# Redesigning a minibinder for the Musca glycine cleavage system H protein

Target, glycine cleavage system H protein from Musca: MVVIVKFARALQQSQRIFQAAKHLQNVRQFSVSTLLNAERRYTEKHEWVSVDGPSASVGISKYAQEALGDVVFAQLPEPGTAFKQGDECGALESVKAASEVYCPVSGEVTEKNSKVEDTPGLINTHTYTDGWLFKIKLSNPAELDKLMSEEQYNKYLEESDH

Starting binder: DEEAELILAMLRYFSRMGRLYLRAKSPKAKASILEQMERGAPRGMKLLAQIRARERARRRSSQ

In silico complex, binder last:
């Protein structure tokens, strides 16, 4: 009787330790992933990238959409298309201007935002949320280190507004 | 003239789509470009209808 009870307690304790370790791993992964993947990186051409796991979302900055004005049409890249960093991958048409979009990172497009295709004004009203242009699977994650942080981008904007 | 600029934006978009269609090398790429144009055409028609409505309203208030 005593041996069976001690074995059952050891097994139950092992399960609790395993669940606690799994919980700590999930919390740590969520914390680190949210901070690193949620931070937007920027190009000098005013594209942004937000990494979420194995994929990244791409859009244009608040500065860019303000300069462009109300977007009335968006040409977005098709899923399955591969780009190198800096390749022209789309275009936005507004009342004020047309602007090419340059792919901020190398990879393969996994999704285009059909809501933006149907309602291009989402780029203006939901710039960093529903106004993303396409998602891309990164082929060279090290390229992210070449992009500006938000702080560096804001400084770049201040220095180039002259 | 905001209406004229909207018309020009529409023309730029469909001209770009036409050039992409001509340059496309595969039937799949051509079909994808046509699908994008088909999705944009109803939006273009809606914008034109809005321009016509503004035109009619201005003519009435000028009379």
């Amino acid at each position: 009787m005593v041996v069976i009870v001690k074995f059952a307690r050891a097994l139950q304790q092992s399960q609790r330790i395993f669940q606690a370790a799994k919980h700590l791993q999930n919390v740590r992964q969520f914390s680190v992933s949210t901070l690193l993947n949620a931070e937007r990186r920027y190009t000098e051409k005013h594209e942004w990238v937000s990494v979420d796991g194995p994929s990244a979302s791409v859009g244009i900055s608040k500065y860019a959409q303000e300069a462009l004005g109300d977007v009335v049409f968006a040409q977005l890249p098709e899923p399955g298309t591969a780009f190198k960093q800096g390749d022209e991958c789309g275009a936005l048409e507004s009342v004020k201007a047309a602007s090419e979009v340059y792919c901020p990172v190398s990879g393969e497009v996994t999704e285009k935002n059909s809501k933006v295709e149907d309602t291009p004004g989402l780029i203006n009203t939901h710039t960093y949320t529903d106004g993303w242009l396409f998602k891309i699977k990164l082929s060279n994650p090290a390229e992210l280190d070449k992009l500006m942080s938000e702080e560096q981008y804001n400084k770049y904007l201040e220095e180039s507004d002259h | 003239d905001e209406e004229a600029e909207l018309i020009l934006a529409m023309l730029r978009y469909f001209s770009r789509m036409g050039r992409l269609y001509l340059r496309a090398k595969s039937p799949k790429a051509k079909a994808s470009i046509l699908e994008q144009m088909e999705r944009g055409a109803p939006r273009g028609m809606k914008l034109l209808a809005q321009i016509r409505a503004r035109e009619r309203a201005r003519r009435r208030s000028s009379q």

All structures and binding effects here are computed predictions, not measurements.

## Design 1: M17D, L20K and R43E

On the binder's first helix, Met17 and Leu20 rested against the target's Gln75. On its second, Arg43 touched the target's Val72 and Pro120 and hydrogen-bonded to the Val72 backbone. The triple variant's predicted affinity decreased, and no reliable pose emerged. Adding acids opposite an already acidic surface may have hurt.

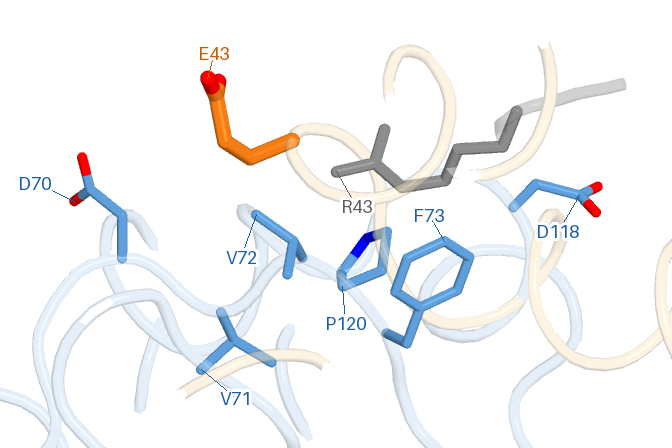
R43E overlaid on the earlier pose near target Asp70, Val72, Phe73 and Asp118, with the old side chain gray, the new one orange and target residues blue. In every panel, a dashed line is a polar contact in that particular model; some don't hold up in repeat predictions, and the text doesn't count them.

## Design 2: R43N and L47I

These substitutions replaced Arg43 and nearby Leu47, which lay against the target's Phe73. With both, the modelled binder held the target less firmly. Its placement was uncertain, but asparagine plausibly lacked arginine's reach and charge.

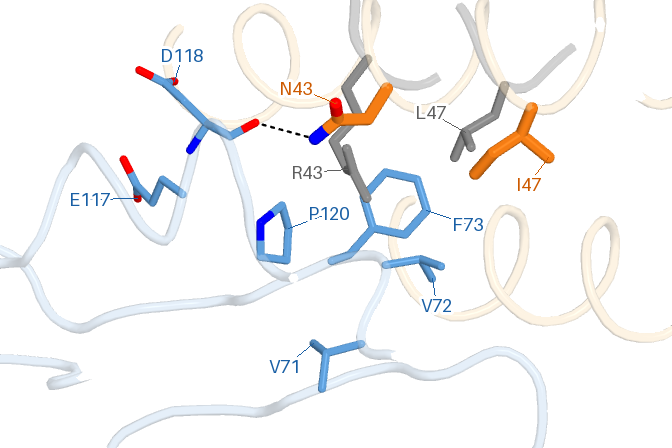
R43N and L47I near target Val72, Phe73, Glu117 and Pro120.

## Design 3: L20K, Y21F and R43P

Leu20 touched the target's Gln75, Arg43 its Val72 and Pro120, and Tyr21 nothing consistently. Together, the substitutions were a predicted setback for binding, with no dependable pose. Proline could have both removed Arg43's contacts and disrupted the second helix.

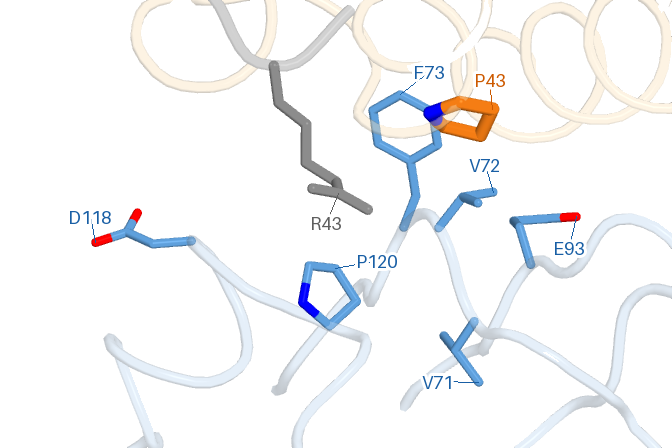
R43P overlaid on the earlier pose near target Val72, Phe73 and Pro120.

## Design 4: E5L

Glu5, early in the first helix, leaned on Val95 in a target loop. The binder with E5L was expected to bind about as avidly as the working design, still the starting sequence. Leucine kept the same contact and was not adopted.

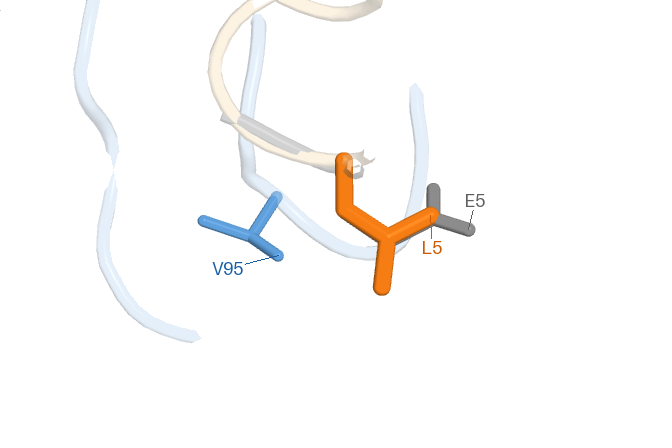
E5L beside target Val95.

## Design 5: L11Q

Leu11, in the first helix, had no lasting contact with the target. With L11Q, the binder ended up binding far better in the prediction and became the working design. Gln11 made no lasting contact either, while Ser32 stopped resting on the target's Glu78 and Leu47 left its Phe73. These contacts did not explain the gain.

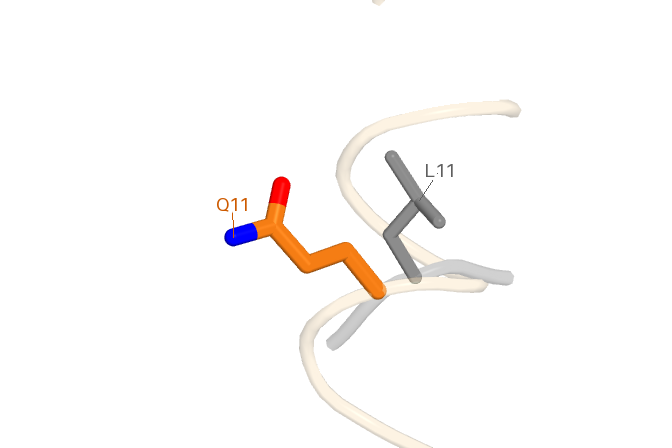
L11Q, with no target residue close enough to draw.

## Design 6: L6F and L20K

In the first helix, Leu6 touched the target's Val95 and Leu20 its Gln75. The double variant's predicted affinity increased, and both substitutions were kept.

In a shifted pose, Phe6 met the target's Val72, and Lys20 formed salt bridges with its Glu88 and Glu100. Arg12 gained contact with target Ala97, and Tyr13 a hydrogen bond to target Gln75. Meanwhile, Phe14 left target Phe73, and Arg16 lost its hold on target Glu88 and its packing against Gln75. Either the larger nonpolar side chain or the complementary charge could have helped. L20K's earlier losses had both included an Arg43 replacement.

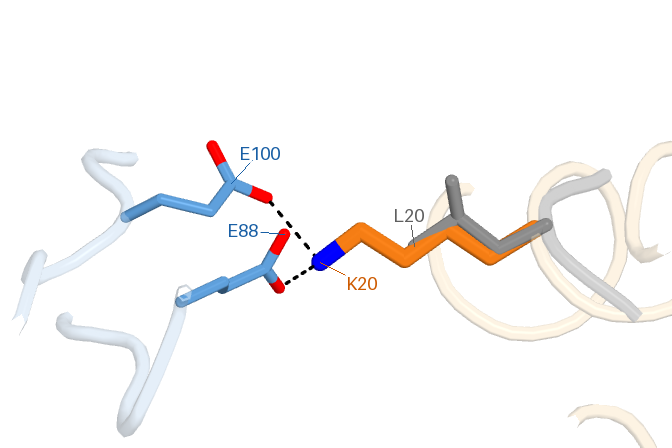
L20K near target Glu88 and Glu100, with the old binder overlaid on the new pose.

## Design 7: A31R and Q36D

On the second helix, Ala31 made no persistent target contact, and Gln36 only grazed the target's Gln75. With these substitutions, the modelled binder held the target more firmly, so both were carried forward. The pose moved again, and Asp36 nestled against Gln75 and hydrogen-bonded to it. That short polar partner may have fitted better, though Arg31, without any persistent contact, could have helped indirectly.

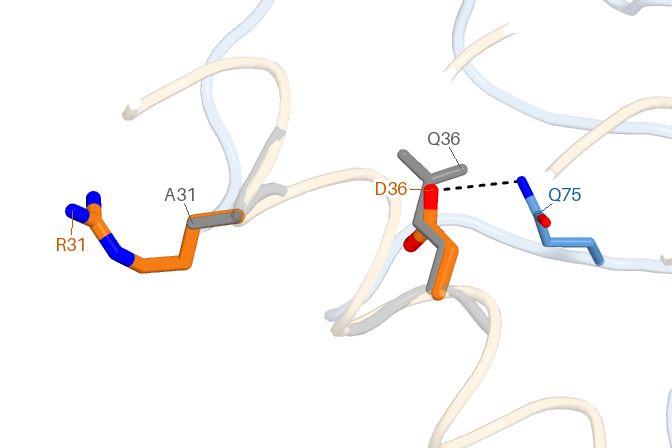
Q36D and A31R with target Gln75, the old binder overlaid on the new pose.

## Design 8: R43I

Arg43 now lay against the target's Phe73 and formed a salt bridge with its Glu117, despite the like charge of target Lys112 nearby. Introduced alone, R43I was a large predicted setback and left no trustworthy pose. Arginine's long stem and charged tip apparently served an aromatic ring and an acid at once, which isoleucine could not do.

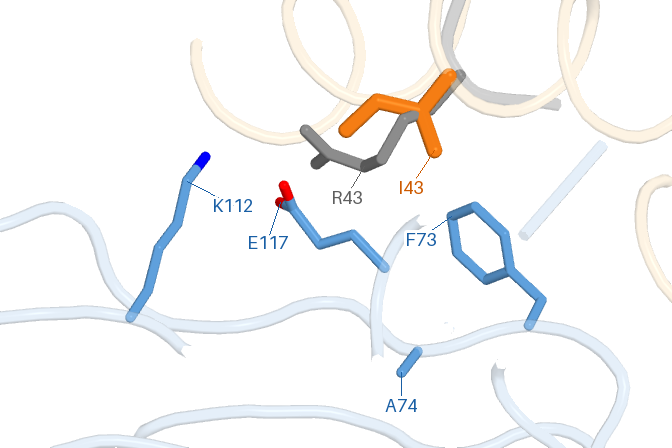
R43I overlaid on the earlier pose near target Phe73, Lys112 and Glu117.

## Design 9: R16L and R43L

Arg16 paired with the target's Glu93 and Glu100 and touched its Ala98, while Arg43 spanned its Phe73 and Glu117. The binder with both leucines was expected to bind far less avidly than the working design. It could not be placed reliably, probably because both helices had lost salt bridges.

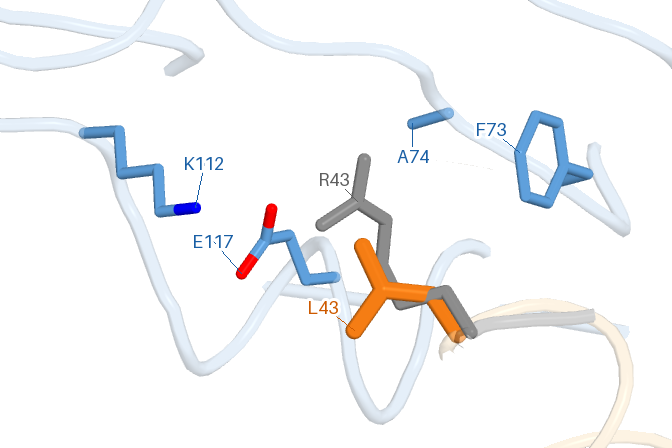
R43L overlaid on the earlier pose near target Phe73, Lys112 and Glu117.

## Design 10: I7F, R16M and R43Y

Ile7 had no regular target partner, whereas Arg16 engaged the target's Glu93 and Glu100, and Arg43 its Phe73 and Glu117. With these substitutions, the binder ended up binding far worse in the prediction, without a credible pose. Methionine's length and tyrosine's bulk seemingly could not stand in for positive charge.

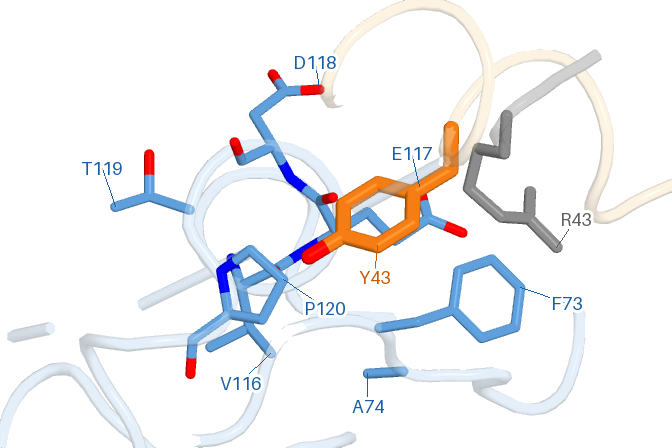
R43Y overlaid on the earlier pose near target Phe73, Glu117, Asp118 and Pro120.

## Design 11: Y13E and K20S

Tyr13 covered the target's Phe73, Gln75 and Glu93, hydrogen-bonding to Gln75, and Lys20 paired with its Glu88 and Glu100. This variant's predicted affinity fell sharply, and its pose was unresolved. Glutamate would have traded a broad ring for a charge repelled by Glu93, while serine could not form lysine's salt bridges.

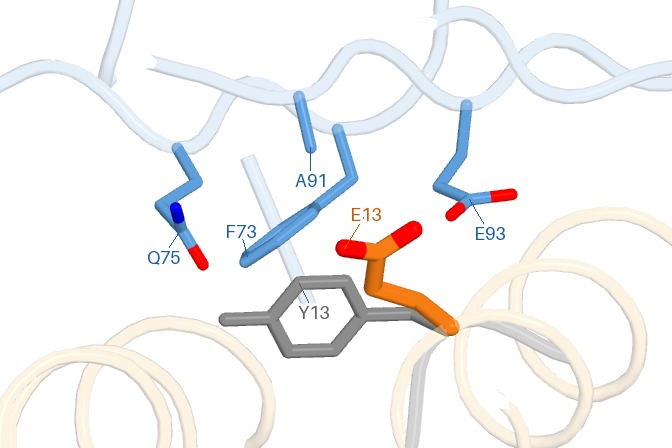
Y13E overlaid on the earlier pose near target Phe73, Gln75 and Glu93.

## Design 12: E5I, A9E and K20R

Glu5 brushed the target's Val95, Ala9 skimmed its Val72, Glu93 and Ser94, and Lys20 bridged its Glu88 and Glu100. With all three replaced, the modelled binder held the target much less firmly and had no convincing placement. Since K20R preserved the charge, a likelier suspect was Glu9, crowding a tight spot beside Glu93.

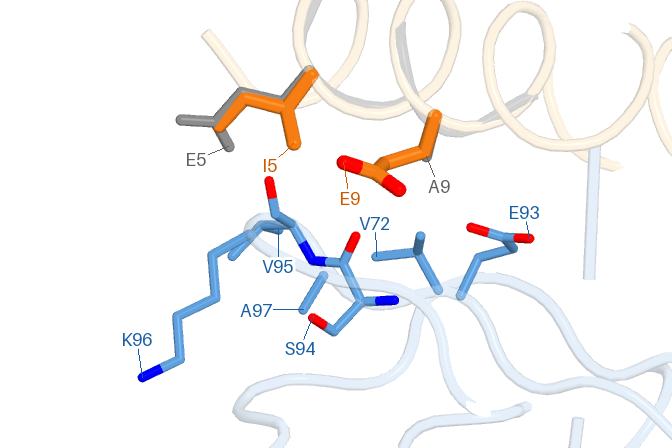
A9E and E5I overlaid on the earlier pose near target Val72, Glu93, Ser94 and Val95.

## Design 13: E38V and R43T

On the second helix, Glu38 had no stable target contact, while Arg43 reached the target's Phe73 and Glu117. The pair was a major predicted setback for binding. In a shifted pose, Val38 remained unengaged, and Thr43 touched Phe73 but not Glu117. Asp36 gained a backbone hydrogen bond with target Gln75, and Arg12 no longer rested against target Ala97. Touching Phe73 without the salt bridge was apparently not enough.

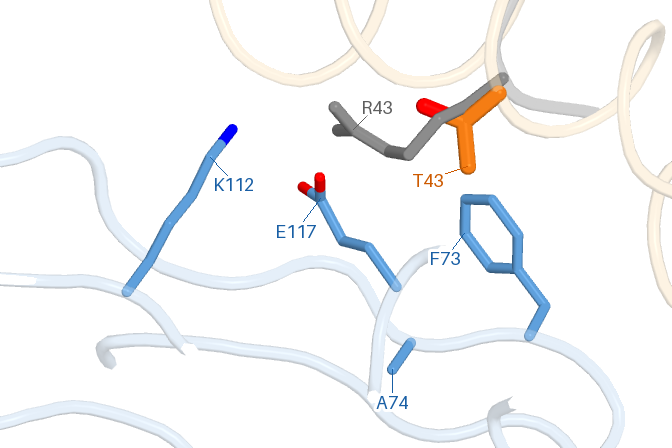
R43T near target Phe73, Lys112 and Glu117.

## Design 14: R12S and Y13M

Arg12 paired with the target's Glu93 and hydrogen-bonded to the backbone of its Ser94 and Ala97. Tyr13 lay across the target's Phe73, Gln75 and Glu93. The binder with both substitutions was expected to bind much less avidly than the working design. No pose was dependable, perhaps because serine lacked arginine's reach and charge, and methionine lacked tyrosine's ring and hydroxyl.

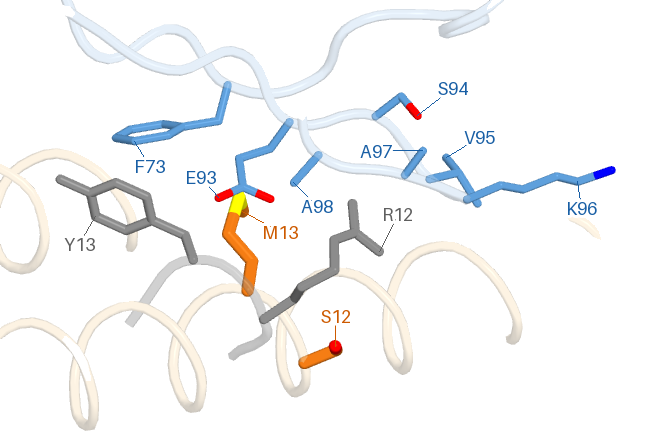
Y13M and R12S near target Phe73, Glu93, Ser94 and Ala97.

## Design 15: E5L, L8R and A29K

Glu5 only brushed the target's Val95, and neither Leu8 nor Ala29 had a consistent target partner. With this trio, the binder ended up binding better in the prediction and became the working design. The pose shifted, and Leu5 settled against Val95, while Arg8 and Lys29 stayed unengaged. E5L alone had been neutral in the starting binder, so the gain may have reflected the changed setting or added positive charge near an acidic surface.

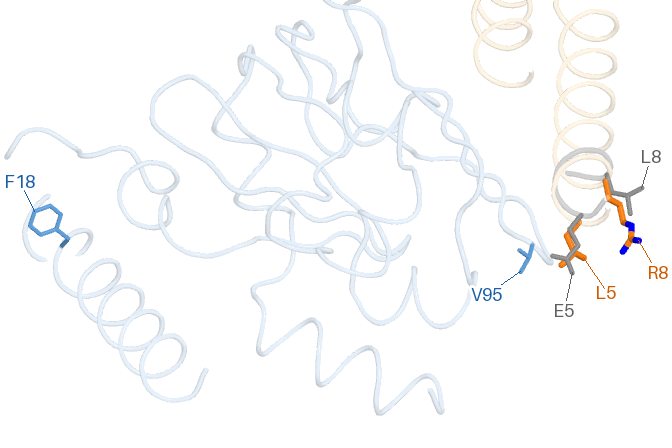
E5L and L8R with target Phe18 and Val95.

## Design 16: F6Y and R39Q

Phe6 sat against the target's Val72, and Arg39, on the second helix, formed a salt bridge with its Glu78. The variant's predicted affinity decreased steeply. Tyr6 still touched Val72, and Gln39 still touched Glu78 but without the charge pairing. Arg43 gained hydrogen bonds to target Gln75 and the Ala74 backbone. The lost salt bridge was a plausible cause, though a hydroxyl near nonpolar Val72 might also have hurt.

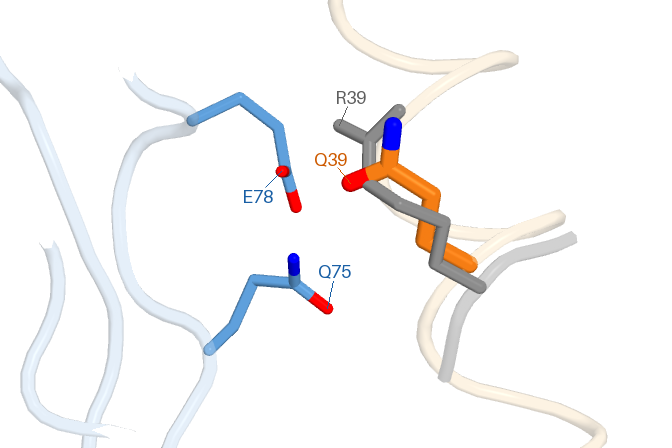
R39Q near target Gln75 and Glu78.

## The resulting binder

Design 15 was the best overall, carrying E5L, L6F, L8R, L11Q, L20K, A29K, A31R and Q36D. It was predicted to bind far better than the starting binder, with a confidently modelled interface.

Final sequence: DEEALFIRAMQRYFSRMGRKYLRAKSPKKKRSILEDMERGAPRGMKLLAQIRARERARRRSSQ

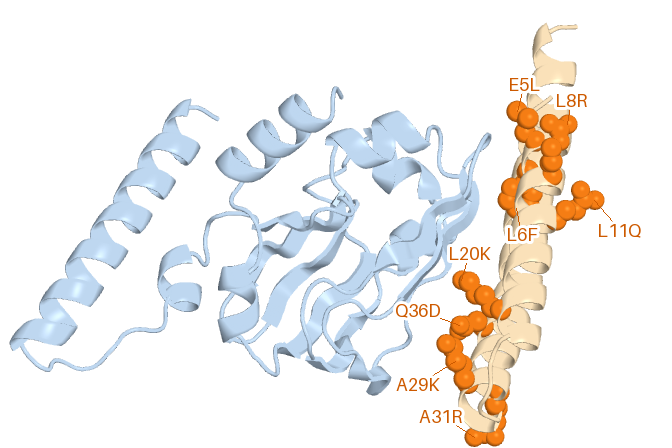
The final complex, with the target pale blue, the binder pale orange and side chains changed from the start as orange spheres.

## What this target wants from a binder

The predictions favored long, positive side chains facing the target's acids. Binder Arg12 and Arg16 met Glu93, Arg16 and Lys20 met Glu100, and Lys20 also reached Glu88. On the second helix, Arg39, Arg43 and Lys46 paired with target Glu78, Glu117 and Asp118, respectively. The case was strongest for Arg43: every design replacing it fared worse, including a single substitution.

Nonpolar contacts completed the modelled interface, with binder Leu5 on Val95, Phe6 on Val72, Met10 and Tyr13 on Phe73, and Leu47 on Pro120. The target's Gln75 suited hydrogen-bonding partners, supplied by Tyr13 and Asp36. Away from the contacts, the predictions strongly preferred glutamine to leucine at binder position 11, for reasons that remained unclear.

The predictions argued against neutralizing the interface's basic residues, removing the ring at binder position 13, or placing acids at positions 9 and 13 beside target Glu93, although most of that evidence came from combined substitutions.